A tryptophan on one of the target's β-strands lay at the heart of the binding site, within reach of two helices and a strand of an 84-residue minibinder. The target was a bacterial ABM domain-containing protein. All structures and outcomes described here were computed, and none was measured in an experiment.

Target sequence: MPDCCVAGCSCDEFIAANADIDAWLKRQPGFIARRIAGWDDGAIVDMLIWDSAGNARAAMGRLMEELADSPVHDMIDQHTVSWSVAPVRHRIER

Starting binder: MSLRERLERLIRRLERGGTPFEVLYAAFDVKRLMKEDPERREELRRRFERLKPLWRKAFRKFFGRLEREGNPEVAITIRFKLAR

Predicted structure:
């Protein structure tokens, strides 16, 4: 039985702590969608979709100014962080 | 190794090149340390200021090309483990 509670911080706790960030994201020009996937061992994939590379860059810059003190950053093991940016080549929605 | 020592090592690495997200997380760590260690606040503030040009440079490297080459819709994907 996987036990995310052993890690001291669960995916559900991380998601709950993101409520203010989610609201902030909805106010950012060009934000389309966020998906957070998580595993029992505490691994997370957080995907954010933006309508343009320019709007994504601008939002990331504002994040530094506006959300630097968010408690969610303390929930992340910084030695494990990796990230990428890629152009969206195909999208389908219900 | 202390969080401060890890952060200083990370910042030196980022001065040679890093992703925007790596720079962003270093900045968050500096701000957290400033709250935990007020005696070193000014030193840490100076480190935070050194991150700003690295942040701008990293963003230009990763987003600037995409902006110039069509300014397409993008996905930012961040992978990590939750802290213990």
């Amino acid at each position: 039985m996987p036990d995310c509670c052993v890690a001291g911080c669960s995916c559900d706790e991380f998601i709950a702590a993101n409520a203010d960030i989610d609201a902030w994201l909805k106010r950012q020009p060009g934000f389309i969608a966020r998906r957070i996937a998580g595993w029992d061992d505490g691994a997370i994939v957080d995907m954010l979709i933006w309508d343009s590379a320019g709007n994504a860059r601008a939002a990331m810059g504002r994040l530094m100014e506006e959300l630097a003190d968010s408690p969610v950053h303390d929930m992340i093991d910084q030695h494990t962080v990796s990230w990428s940016v890629a152009p969206v080549r195909h999208r389908i929605e219900r | 190794m202390s969080l401060r020592e890890r952060l200083e090592r990370l910042i030196r690495r980022l001065e040679r090149g890093g992703t925007p997200f790596e720079v962003l997380y270093a900045a968050f760590d500096v701000k957290r340390l400033m709250k935990e260690d007020p005696e070193r606040r000014e030193e840490l503030r100076r480190r935070f200021e050194r991150l700003k040009p690295l942040w701008r440079k990293a963003f230009r490297k990763f987003f600037g090309r995409l902006e110039r080459e069509g300014n397409p819709e993008v996905a930012i994907t961040i992978r990590f483990k939750l802290a213990r």

That tryptophan was target W83. The binder's strand, residues 74–81, paired with a target strand on either side, while its second and third helices covered the neighboring surface. Each variant was built on the baseline, the best design up to that point, and compared with it. Residues below are the binder's unless labeled as the target's.

The consequence of Y25R+R79K was stronger predicted binding, and this variant became the baseline. On helix 2, Y25 had rested against target Q78 and V81, whereas arginine reached target Q78 and H79. On the strand, K79 kept arginine's contacts with target V45 and S82. A flexible, polar side chain may have suited position 25, although neither replacement was tested alone.

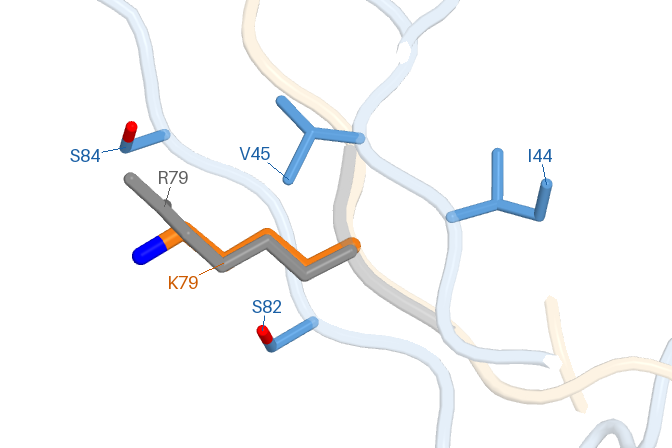
R79K near target V45 and S82, with the old side chain gray, the new one orange and target residues blue. Here and below, any dashes link polar atoms that lie close in one sampled model; the description keeps to bonds found in a majority of the models.

As a result of F21W+V74R+A75T, predicted affinity decreased, so the baseline stayed. W21 exchanged target S82 for V81 while remaining against target W83. On the strand, T75 added a hydrogen bond to the backbone of target L48, and R74 brought a long, charged side chain among target A53, V85 and P87. That nonpolar setting plausibly disfavored arginine.

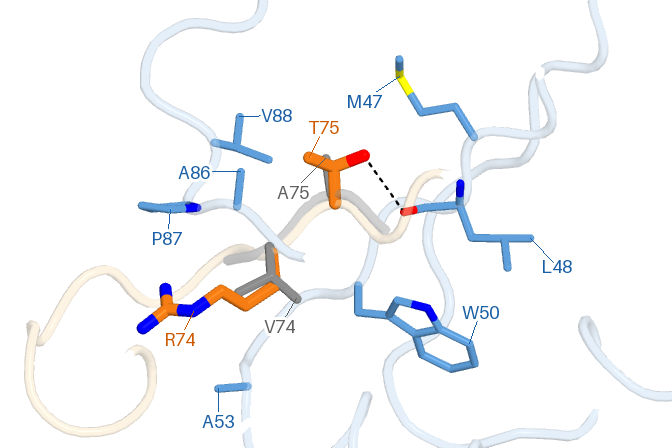
V74R+A75T with target L48, W50, A53, A86 and P87.

With D29N+E73L, the target was expected to be held about as tightly, and the pair was not kept. N29 only grazed target Q78. In the loop before the strand, leucine gave up E73's salt bridge to target R91 but lay against that residue and retained the backbone bond to target V88, suggesting that the charge was dispensable.

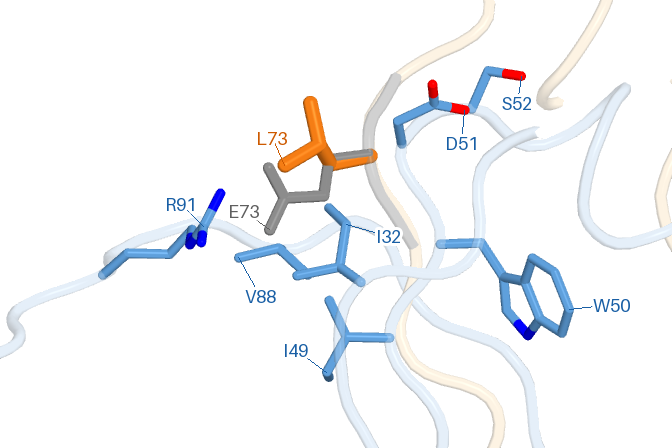
E73L among target I32, D51, V88 and R91.

F48I+V74Y+I76Q led to much weaker predicted binding and was set aside. On helix 3, position 48 lost target A68. Tyrosine placed a large ring where valine had met target A53 and V85, and Q76 carried an amide into the hydrophobic patch around target M60, hydrogen-bonding to target W50. Backbone pairing survived, so crowding at 74 or burial of the amide may have been responsible.

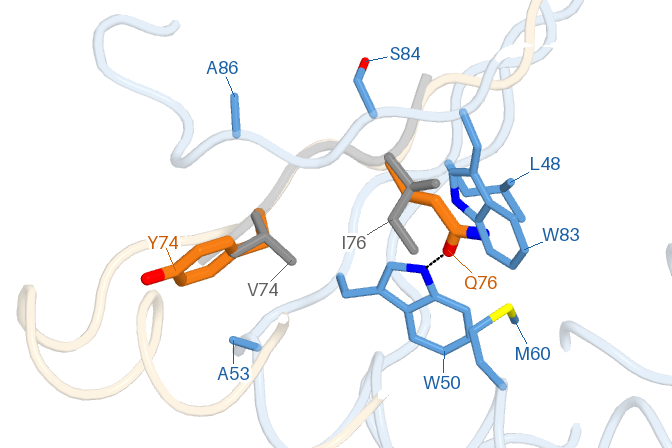
V74Y+I76Q with target L48, W50, A53, M60 and W83.

Following F21D+F59L, modelled affinity increased, giving a new baseline. D21 kept target S82 and W83 and added V81. On helix 3, leucine stayed on target M60 but released target W83, which P20 and W55 now touched. Removing two rings perhaps let the helices settle better around the target's tryptophan.

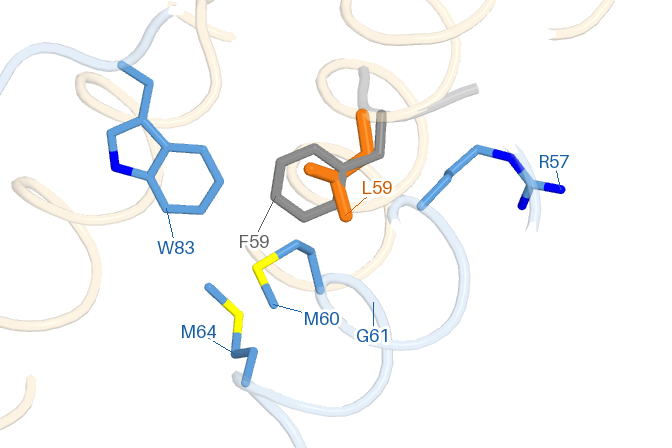
F59L beside target R57, M60, M64 and W83.

Had D21V+F48V+T77Q been adopted, the predicted hold on the target would have been about the same. V21 met the same residues as aspartate, suggesting little need for a charge there. The shortened side chain at 48 no longer reached target M64, while Q77 extended over target V45 and M47 without disturbing the strand pairing.

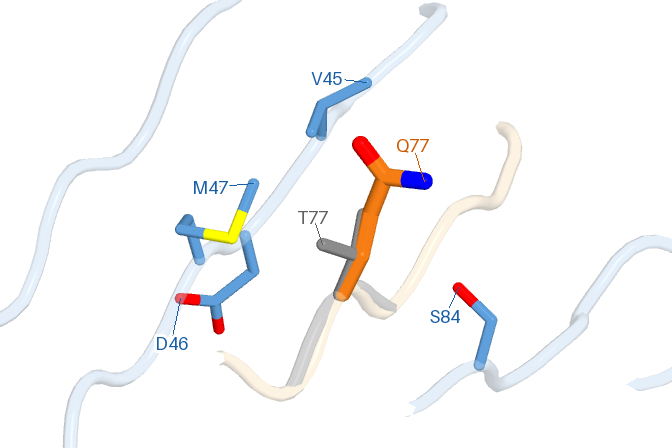
T77Q alongside target V45, M47 and S84.

I76S+T77Q preserved predicted binding and left the baseline in place. Serine surrendered isoleucine's packing against target W50, M60 and W83 but hydrogen-bonded to the last of these, and Q77 again covered target V45 and M47. Position 76 could therefore accept a small polar residue, at least with glutamine next door.

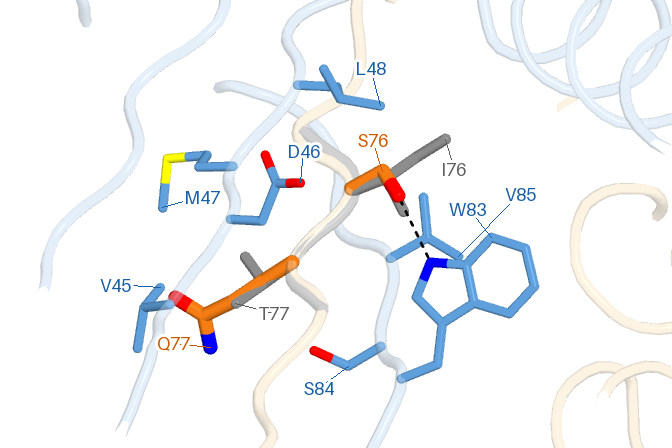
I76S+T77Q with target V45, M47, L48 and W83.

After K79R+K81R, computed affinity held, and neither replacement was retained. R79 lost contact with target V45 but kept its backbone bond to target S82. R81 maintained lysine's salt bridge to target D41 and added a hydrogen bond to that residue's backbone. Both exchanges conserved positive charge, which may explain the level outcome.

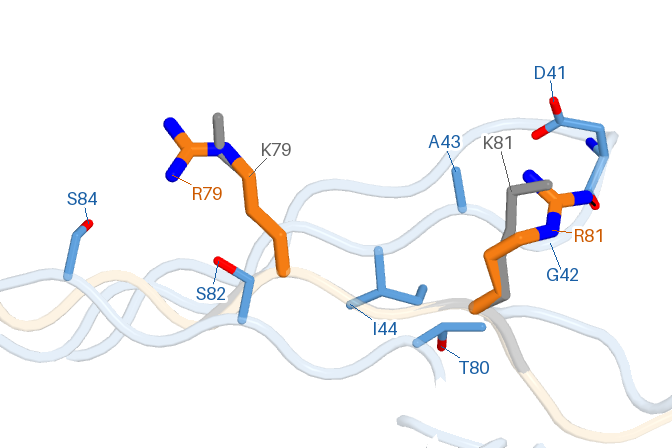
K79R+K81R near target D41, A43, T80 and S82.

A binder carrying A27L+R60L was predicted to grip about equally well, so the baseline stood. Like alanine before it, L27 scarcely reached target M64. L60 leaned on target R57, which arginine had only brushed. Both positions seemed too peripheral for extra hydrophobic bulk to count.

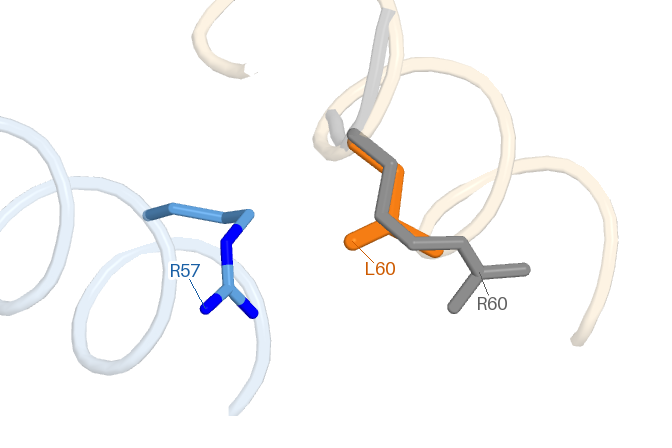
R60L next to target R57.

The outcome of V74A+L82P was essentially unchanged predicted binding, and the pair was dropped. Alanine lost target V85 but still touched target A53 and paired with target W50, so a smaller residue appeared acceptable at 74. In the tail, proline lacked the amide hydrogen for a backbone bond and lost the one to target G42. It also shed contacts with target C9, F14 and I44. The contacts did not explain why this cost so little.

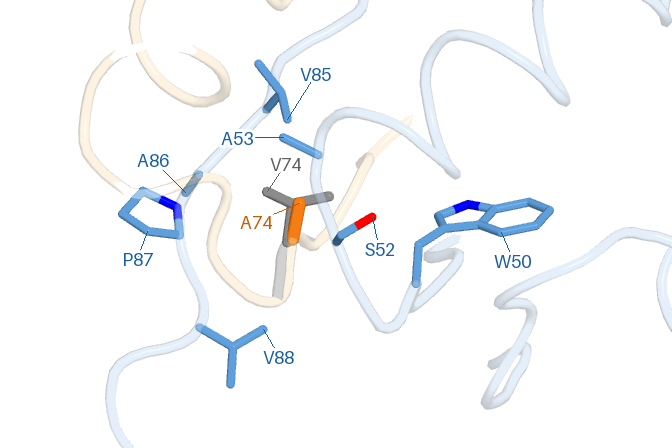
V74A among target W50, A53 and V85.

As a result of K52N+N71L+K79T, modelled affinity fell, and the variant was discarded. N52 swapped a salt bridge to target E65 for a hydrogen bond, while T79 kept lysine's contacts. Leucine could not reproduce N71's hydrogen bonds to the backbone of target A53 and G54, and neighboring P72 lost its own bond to target A53. A loosened loop was a plausible cause, though not an isolated one.

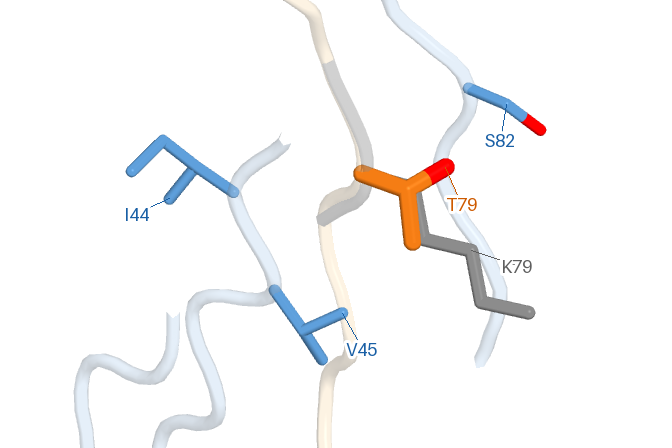
K79T beside target I44, V45 and S82.

Adopting K35N+F80Y would have left the target held about as tightly in the model, and the baseline remained. N35 gave up a salt bridge to target D74. Y80 kept phenylalanine's place among target F14, I44, I76 and V81 and added a hydrogen bond to target D46. The pocket apparently had room for a hydroxyl.

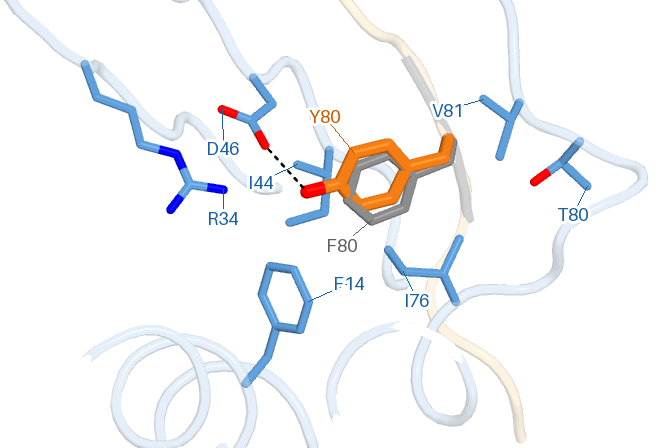
F80Y among target F14, I44, D46, I76 and V81.

K81R+R84N had no clear consequence for predicted binding and was not carried forward. Arginine at 81 again paired with target D41, as lysine had. The terminal R84 had only skimmed target A7 and G8, so little was probably at stake when asparagine made no lasting contact.

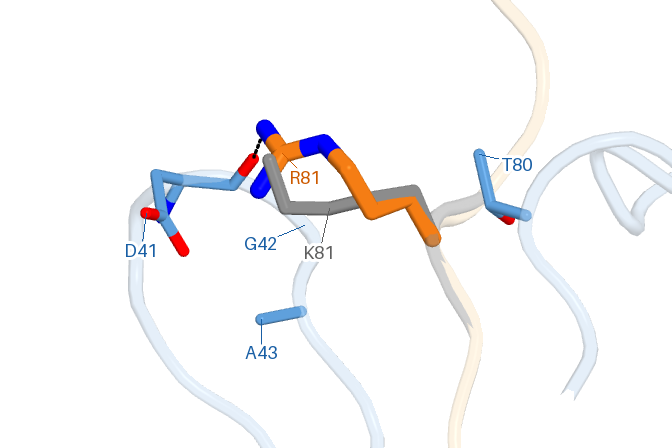
K81R with target D41, G42, A43 and T80.

With K35R+A83G, predicted affinity stayed level, as did the choice of baseline. R35 conserved the salt bridge to target D74. Glycine removed the methyl group that had touched target M75, yet the backbone bond to that residue, which needed no side chain, persisted.

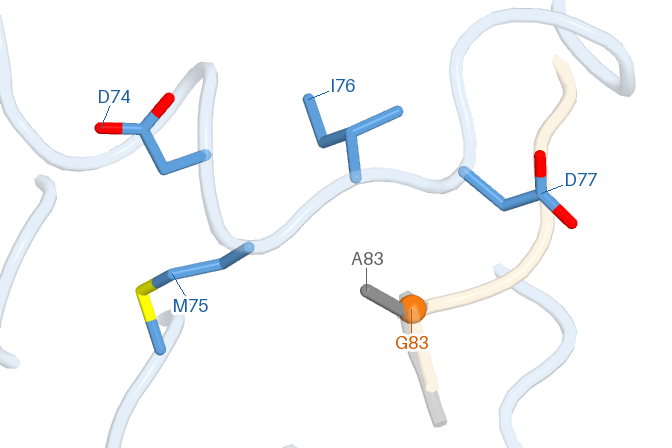
A83G near target D74, M75, I76 and D77.

The target was expected to be held similarly by K35E+L66A+A83Y, which was not adopted. E35 broke the pairing with target D74, A66 withdrew from target V85 and P87, and K81 lost its salt bridge. Meanwhile, Y83 lay against target I76 and D77 and gained a backbone bond to target C9. New contacts in the tail may have offset the losses.

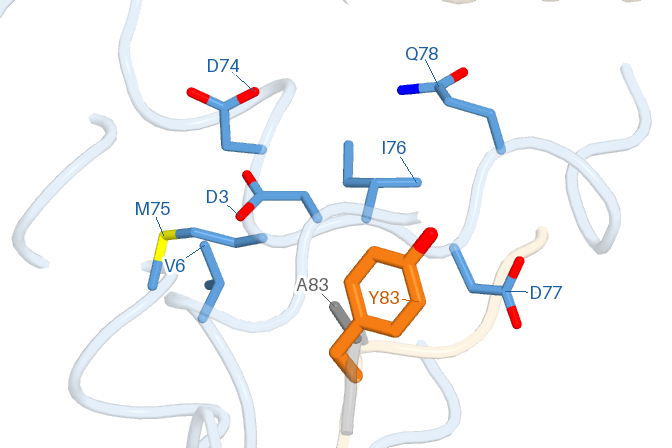
A83Y with target M75, I76 and D77.

K31H+W55L+K79R strengthened predicted binding and became the baseline. H31 stayed on target A68 and replaced a salt bridge to target D69 with a hydrogen bond. L55 kept target G61 and M64 but left M60 and W83, while R79 again let go of target V45. On helix 2, L24 gained target M64, F28 gained target L63, and R25 hydrogen-bonded to target H79. The smaller residue at 55 may have allowed that helix to seat better, but the replacements were only assessed together.

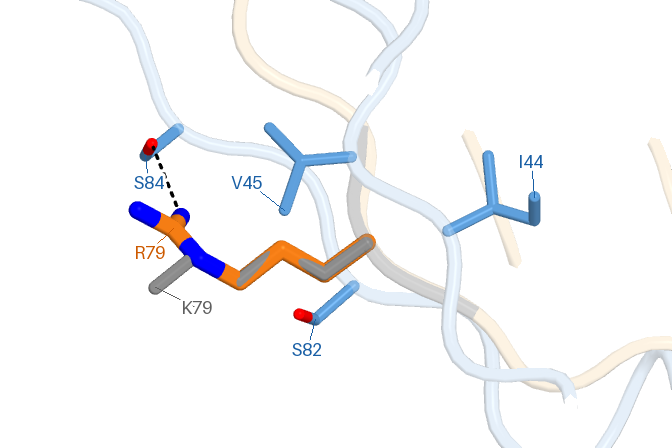
K79R alongside target V45, S82 and S84.

As a result of E67H+A75L+K81S, computed affinity dropped sharply, and the baseline was kept. H67 lost glutamate's salt bridge to target R57, and S81 lost lysine's to target D41. L75 made the same contacts as alanine, with more bulk against target M47. Since the bridge from 81 had vanished before without a net penalty, the change at 67, crowding at 75 or the combined losses seemed likelier explanations.

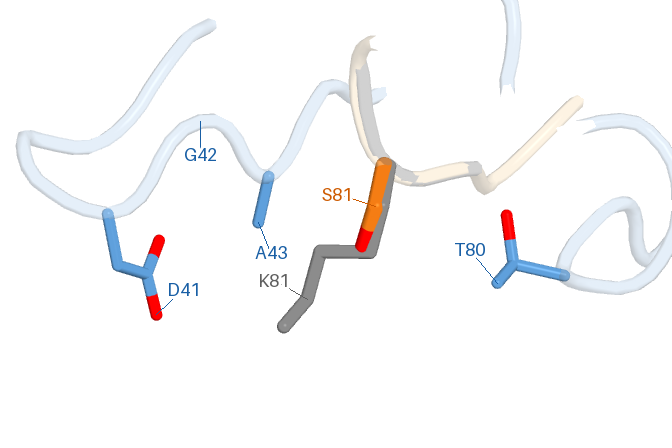
K81S near target D41, A43 and T80.

The best design overall was thus F21D+Y25R+K31H+W55L+F59L, with position 79 back at its original arginine. It was predicted to bind far better than the start, with a confidently modelled interface.

Final binder: MSLRERLERLIRRLERGGTPDEVLRAAFDVHRLMKEDPERREELRRRFERLKPLLRKALRKFFGRLEREGNPEVAITIRFKLAR

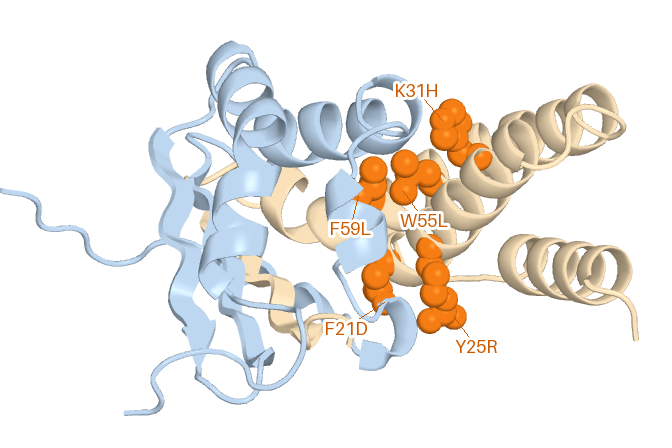
The final complex, with the target pale blue, the binder pale orange and side chains that differ from the start as orange spheres.

For this target, the predictions favored a binder strand paired along both edges, with small residues at 74 and 75 and an aromatic ring at 80 in the pocket by target F14. Over target M60, M64 and W83, they favored moderately sized hydrophobic residues, including leucines at 24, 55 and 59, flanked by polar side chains at 25 and 31 that could hydrogen-bond to target H79 and D69. The best design also retained N71 against the target backbone, E67 opposite target R57 and a positive charge at 81 opposite target D41. Positions 35, 73 and 82–84 were more forgiving. Although every variant combined replacements, the predictions argued against bulk at 74 or 75, a buried amide at 76, a nonpolar residue at 71, and removing the charges at 67 and 81 together.